Designing a minibinder for a GatB/YqeY domain protein

The target is a GatB/YqeY domain-containing protein from unclassified Dolichocephalovirinae, and the sequence here may be just one domain of it. The binding site spans several helices and a long loop.

Target sequence: MSTLKDLQDLALQQRKAAAQGDGGEHAVFLAMILSDAAGLAKAQQRSMTDDDAETAIRSTVKAFEKTLAGDEAKGLKPVEPDSDYARKLIAQRDVIAALVPAPLEGHLLAMAIRDAAQATESEISPKGMGKIMGWLNAQYPGRVDGAKVKAVLASGVA

The starting minibinder has 65 residues: MDREELRERLLHYIKFGKLFNDEEFRERYFGGDIDDVEALKEKYEKILDEHFDEIYEEYEKDKNS

Computed backbone of the complex, before any changes:
């Protein structure tokens, strides 16, 4: 599985479909994701890699989810769930999220936390947060949401 | 209201929400020229800085529609 190859293939497929008048509504969106990934590689003076594609995808997904959810503490209202803008963001998010391994959630996250606690000899509690997160980020780069880990550790159930 | 966080959301709104799906928006702010993705990236921040209030109003309308 190559995230960069899959992203490039989908972007090409969408561009061809758009040129033929047969769909391709994500052609430009995917081109911009590729451009973001290329920018990461250019900043490091190297060729684009799977990691660059994954980073561009995950940061965009995270940004869309933040926009959709809003942030009451910062005075930012959510996007209305049935608005045209919400539907567009969700469609775009889903297209690119399918190209990367899913974030750890639910049962899988709980199992990973137990493995991290065992490997680091840490308590499954807020006191173990640092060591558990360090191990999780090393084993599952880009797939671990610190807020979700914090919530599981606060509950004490893993 | 966190202005930096709002600014980031407006940049994404321009980039992903409006630029390629709204011909009137492109004509109004970009002169209709969107053939070069790299050139558009240089323009996003400038356009937002010059037209912040107008784009914010449009974003709020779309966000609630």
């Amino acid at each position: 599985m190559s995230t960069l190859k899959d992203l490039q293939d989908l972007a090409l497929q969408q561009r061809k479909a758009a040129a033929q008048g047969d769909g391709g509504e994500h052609a430009v969106f995917l081109a911009m994701i590729l451009s973001d990934a290329a920018g990461l590689a250019k900043a490091q003076q190297r060729s684009m890699t799977d990691d660059d594609a994954e980073t561009a995808i995950r940061s965009t997904v995270k940004a869309f989810e933040k926009t959709l959810a809003g942030d009451e503490a910062k005075g930012l209202k959510p996007v209305e769930p049935d608005s045209d803008y919400a539907r567009k963001l969700i469609a775009q998010r889903d297209v690119i999220a399918a190209l990367v391994p899913a974030p750890l959630e639910g049962h899988l996250l709980a199992m990973a936390i137990r493995d991290a606690a065992q490997a680091t000899e840490s308590e499954i509690s807020p006191k173990g947060m640092g060591k558990i997160m360090g191990w999780l980020n090393a084993q599952y780069p880009g797939r671990v949401d610190g807020a979700k880990v914090k919530a599981v550790l606060a509950s004490g159930v893993a | 209201m966190d202005r930096e966080e709002l600014r980031e959301r407006l940049l994404h709104y321009i980039k992903f929400g409006k630029l390629f799906n709204d011909e009137e928006f492109r004509e109004r702010y970009f002169g209709g020229d969107i053939d070069d993705v790299e050139a558009l990236k240089e323009k996003y921040e400038k356009i937002l800085d010059e037209h912040f209030d107008e784009i914010y109003e449009e974003y709020e309308k779309d966000k609630n529609s």

All structures and outcomes here are computed predictions, with no experimental check.

At the start, the binder's first helix sets F16 against target F29, M32, T60 and F64, while binder K15 and K41 form salt bridges with target D36. Both ends of the binder reach the target loop around K74 to E80. Each round makes one substitution in the parent sequence, meaning the best design so far.

Round 1 tries M1D at the binder's N-terminus, and the predicted effect is negative. Methionine rests against target L76, whereas aspartate finds no stable partner. Binder L6 also loses touch with L76, and binder D2 loses its backbone hydrogen bond to target K74. A charge probably suits this greasy spot poorly, and M1 stays.

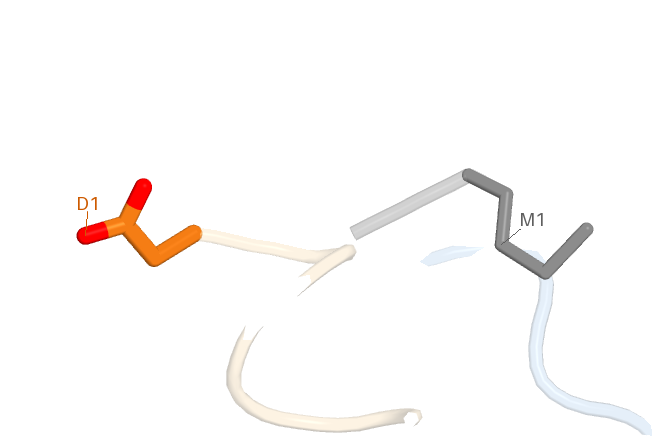
M1D with the old binder overlaid on the new pose, the old side chain gray and the new orange; target residues, blue in other close-ups, are too distant to be drawn. These views use one predicted model apiece and draw its polar contacts as dashes; the discussion ignores those that don't recur across predictions.

In round 2, K63I in helix 3 has a positive predicted effect. Lysine lies against target P78 and V79. Isoleucine touches V79 and Y85 instead and keeps the backbone hydrogen bond to target E80, while binder E60 gains a salt bridge to target K77. A branched hydrophobic side chain plausibly fits this nonpolar surface better. I63 joins the parent sequence.

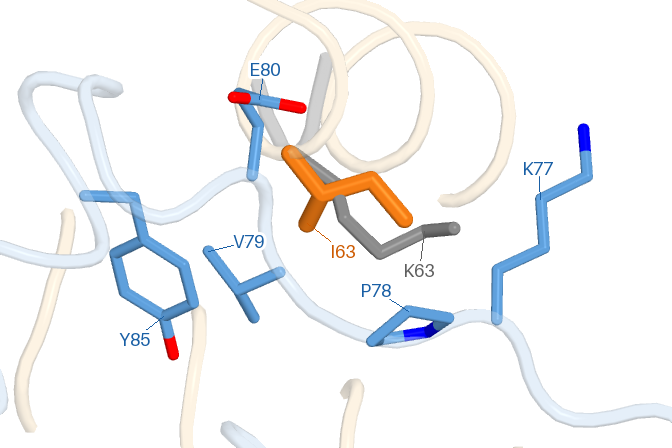
K63I with target K77, P78, V79, E80 and Y85.

Round 3 shortens that residue with I63V, and the predicted effect is negative, so I63 remains. Valine keeps the contacts with target V79, Y85 and E80, and binder Y13 even gains a backbone hydrogen bond to Y85. The contacts do not explain the drop, though valine may fill the space less snugly.

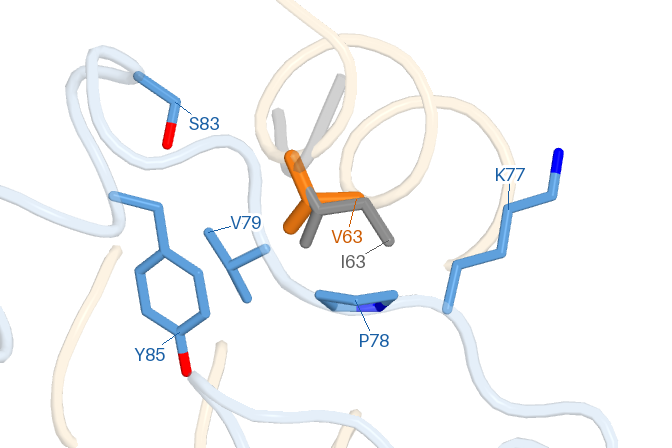
I63V with target K77, P78, V79, S83 and Y85.

F16Y, in helix 1, is predicted to be neutral in round 4. Either ring sits against target F29, M32 and F64, with the backbone hydrogen-bonded to target Q92. The extra hydroxyl seems tolerated but finds no new partner. A neutral substitution is not carried forward, so F16 stays.

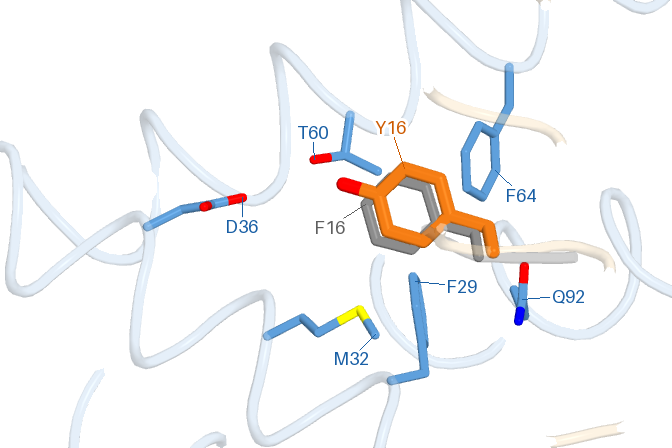
F16Y among target F29, M32, D36, T60, F64 and Q92.

Round 5 brings E38Q in helix 3, with essentially no predicted effect. Glutamate hydrogen-bonds to target S35 and glutamine makes no lasting contact, which suggests that this bond contributes little.

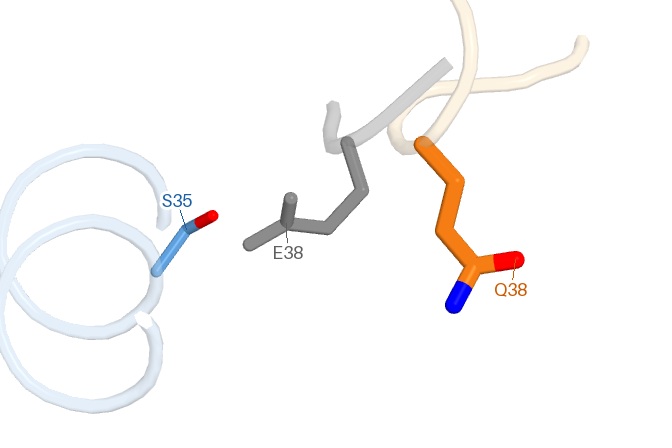
E38Q beside target S35.

Round 6 reverses a charge in helix 3 with E60K. The predicted effect is strongly negative, and the substitution is dropped. The salt bridge to target K77 disappears with nothing in its place, and the two lysines may also repel each other.

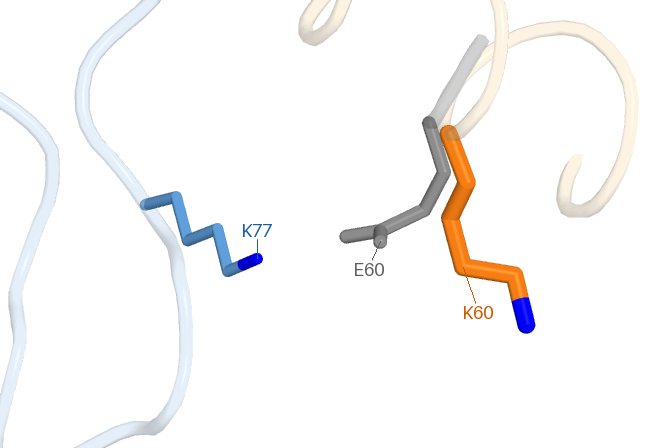
E60K beside target K77.

For Y44D in round 7, also in helix 3, the predicted effect is neutral. Tyrosine only grazes target M32 and aspartate has no consistent contact, so there is apparently little to lose at this edge of the interface.

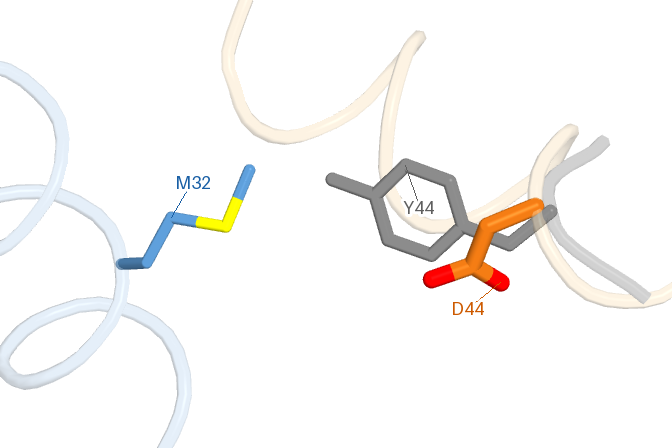
Y44D beside target M32.

Round 8 tests E60I, which has a large negative predicted effect. Isoleucine cannot pair with target K77, and new packing elsewhere, of binder H12 on target A63 and binder Y44 on target M32, does not make up for it. Since isoleucine is uncharged, repulsion alone cannot account for both setbacks at this position. Leaving K77 without a partner is a likelier shared cause. E60 stays.

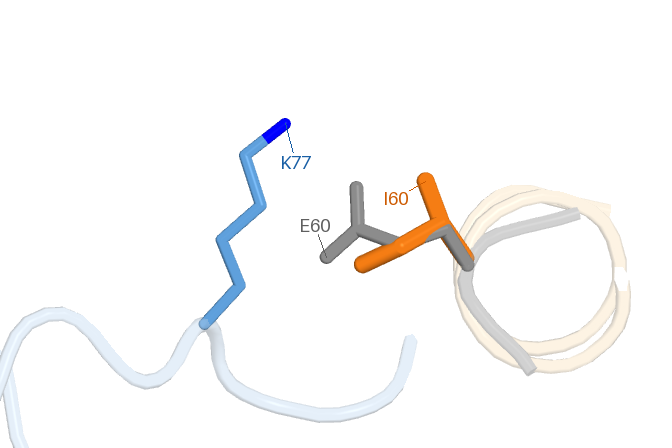
E60I beside target K77.

In round 9, V37W enlarges a helix 3 side chain, and the prediction hardly moves. Valine touches target M32, and tryptophan reaches target V28 as well. Covering more hydrophobic surface here brings no evident benefit.

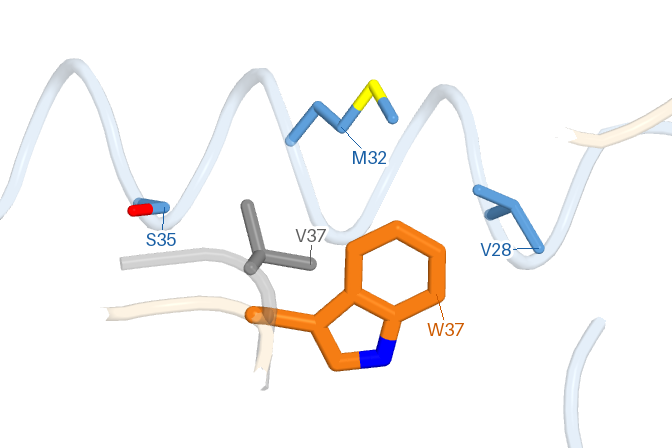
V37W with target V28, M32 and S35.

Round 10 makes F20L in helix 1, with a neutral predicted effect. Phenylalanine leans on target V28 and M32, and leucine on V28 and F29. The aromatic ring appears dispensable.

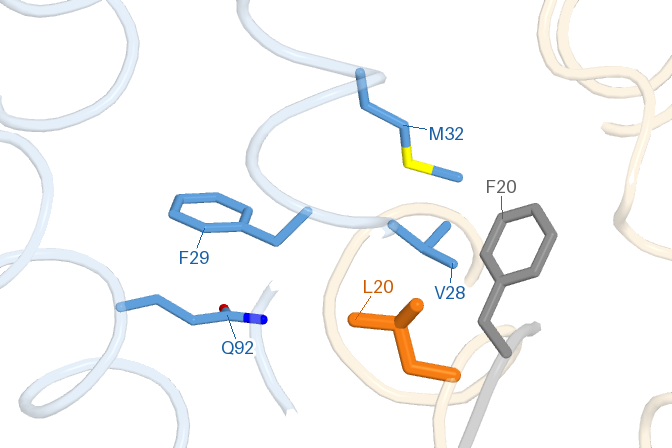
F20L with target V28, F29, M32 and Q92.

E60H follows in round 11, and its predicted effect is neutral. Histidine also gives up the salt bridge and holds no target residue steadily, but this time binder N64 hydrogen-bonds to target K77. That substitute partner may be why histidine is tolerated where lysine and isoleucine are not. The parent sequence keeps E60.

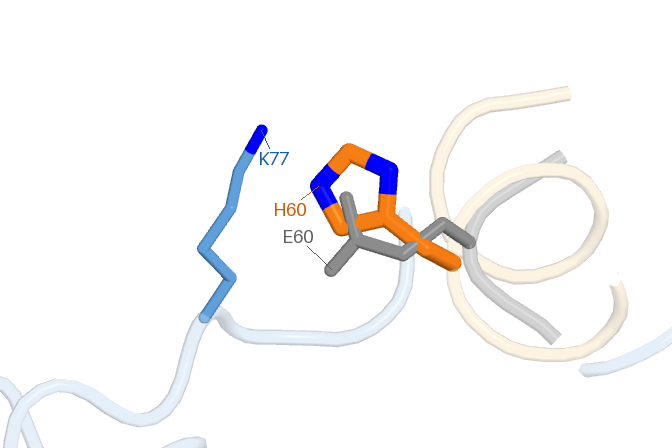
E60H beside target K77.

Round 12 tries F20Q, and the predicted effect is positive. Glutamine keeps phenylalanine's contact with target V28 and loses the one with M32, which does not by itself explain a gain. Given that leucine makes no difference, one possibility is that a polar tip suits the rim of this hydrophobic patch. Q20 enters the parent sequence.

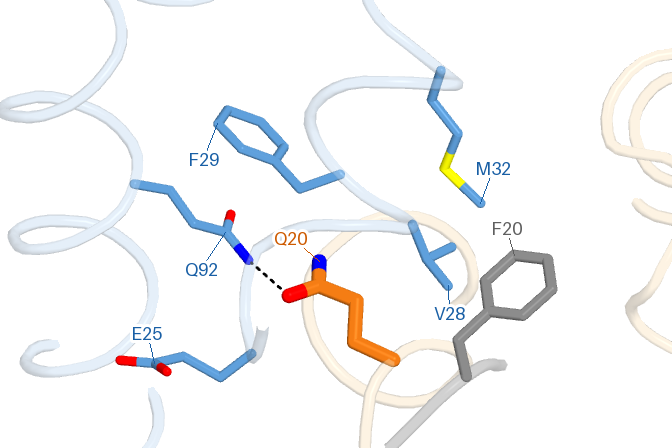
F20Q with target E25, V28, F29, M32 and Q92.

In round 13, G17Y adds a side chain to helix 1, with a positive predicted effect. Glycine offers only a backbone hydrogen bond to target K88. Tyrosine lies against target D84, Y85 and K88 and hydrogen-bonds to D84. Binder F16 and N21 also gain packing against target M32 and K88, respectively. The ring probably fills space that glycine leaves empty, and Y17 is carried forward.

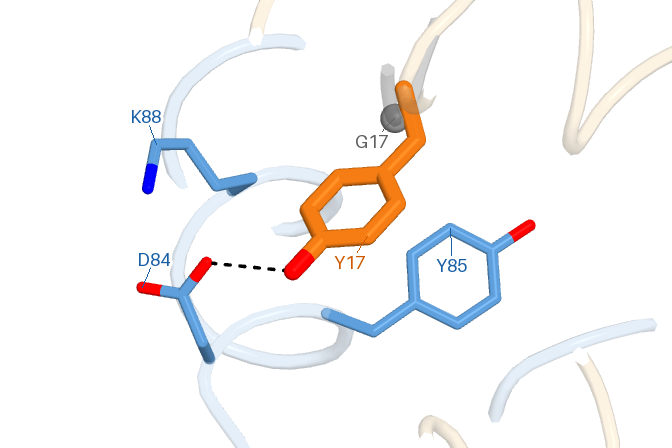
G17Y with target D84, Y85 and K88.

Round 14 introduces F16Q, for which the predicted effect is negative. Glutamine still reaches target F29 and F64 and keeps the backbone bond to Q92, but lets go of M32, I33 and T60. Binder K41 loses its hydrogen bond to the backbone of target S35, while binder H12 picks up target A63. With tyrosine tolerated here, the pocket seems to prefer a large aromatic ring. F16 is retained.

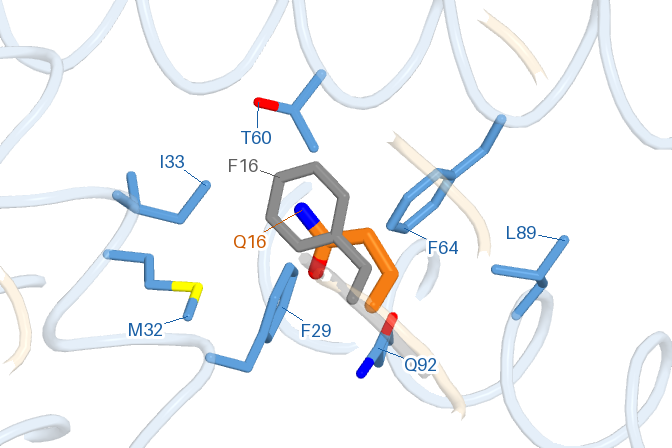
F16Q among target F29, M32, I33, T60, F64, L89 and Q92.

N64S, near the binder's C-terminus, has no appreciable predicted effect in round 15. Asparagine just brushes target K77 and E80, and serine only E80. With binder E60 there to pair with K77, this position probably has little to do.

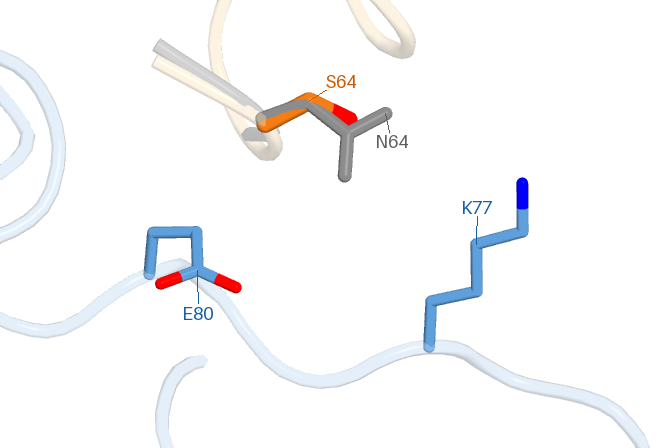
N64S with target K77 and E80.

Round 16 puts N21T into helix 1, and the predicted effect is neutral. Both residues rest on target K88. Binder Q20 gains packing and a hydrogen bond with K88, while binder Y17 loses its hydrogen bond to target D84. These changes may offset each other, or may each matter little.

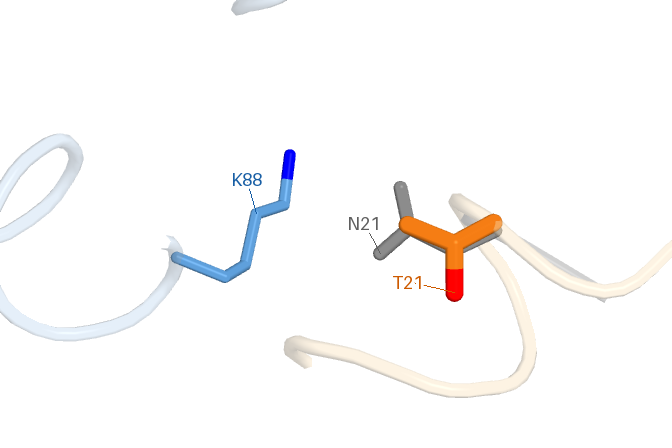
N21T beside target K88.

In round 17, R9Q in helix 1 leaves the prediction about level. Arginine hydrogen-bonds to the backbone of target K66 and lies along T67 and L76. Glutamine only skims these and target Y85, and binder E5 loses its salt bridge to target K74. The contacts do not show why these losses cost so little. R9 stays.

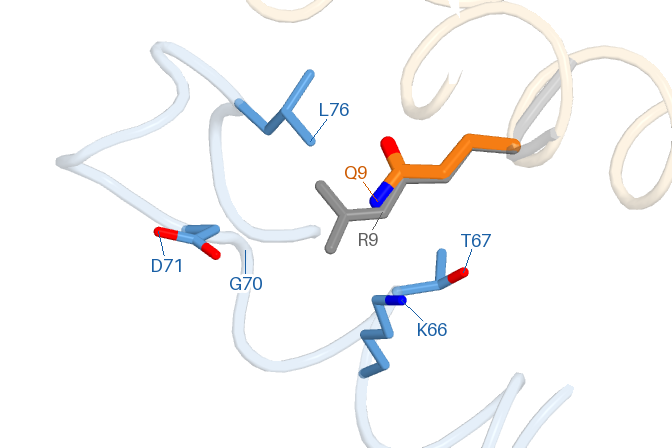
R9Q with target K66, T67, G70, D71 and L76.

The best design overall combines K63I, F20Q and G17Y. It is predicted to be far better than the start, and its interface is modelled with confidence.

Final sequence: MDREELRERLLHYIKFYKLQNDEEFRERYFGGDIDDVEALKEKYEKILDEHFDEIYEEYEKDINS

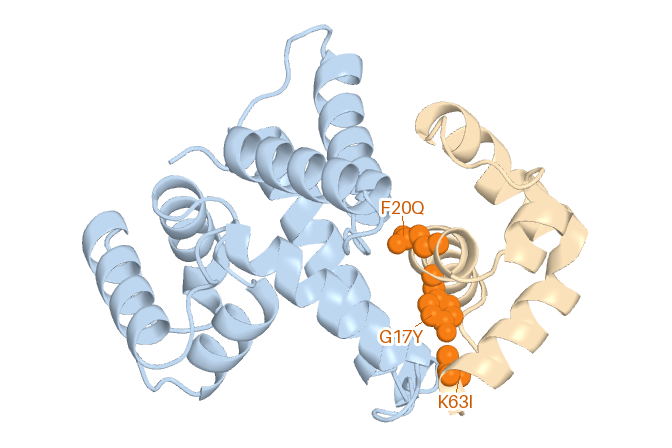
The final complex, with the target pale blue, the binder pale orange and the side chains from G17Y, F20Q and K63I as orange spheres.

Against this target, the predictions favor a binder anchored through helices 1 and 3. In helix 1, that means an aromatic ring at position 16 for the pocket lined by target F29, M32, I33, T60 and F64, and tyrosine at 17 against target D84, Y85 and K88. At binder position 20, glutamine does better than phenylalanine or leucine. In the final model it touches target V28 and F29 and hydrogen-bonds to Q92.

In helix 3, the predictions favor isoleucine at 63 against target V79 and Y85, and glutamate at 60 to pair with target K77, though histidine is tolerated. Binder K15 and K41 bridge to target D36 in both the starting and final models, but no round tests them. The substitutions tried at binder positions 9, 21, 37, 38, 44 and 64 make little difference. The choices to avoid in the binder are aspartate at 1, glutamine at 16, valine or lysine at 63 and, above all, lysine or isoleucine at 60.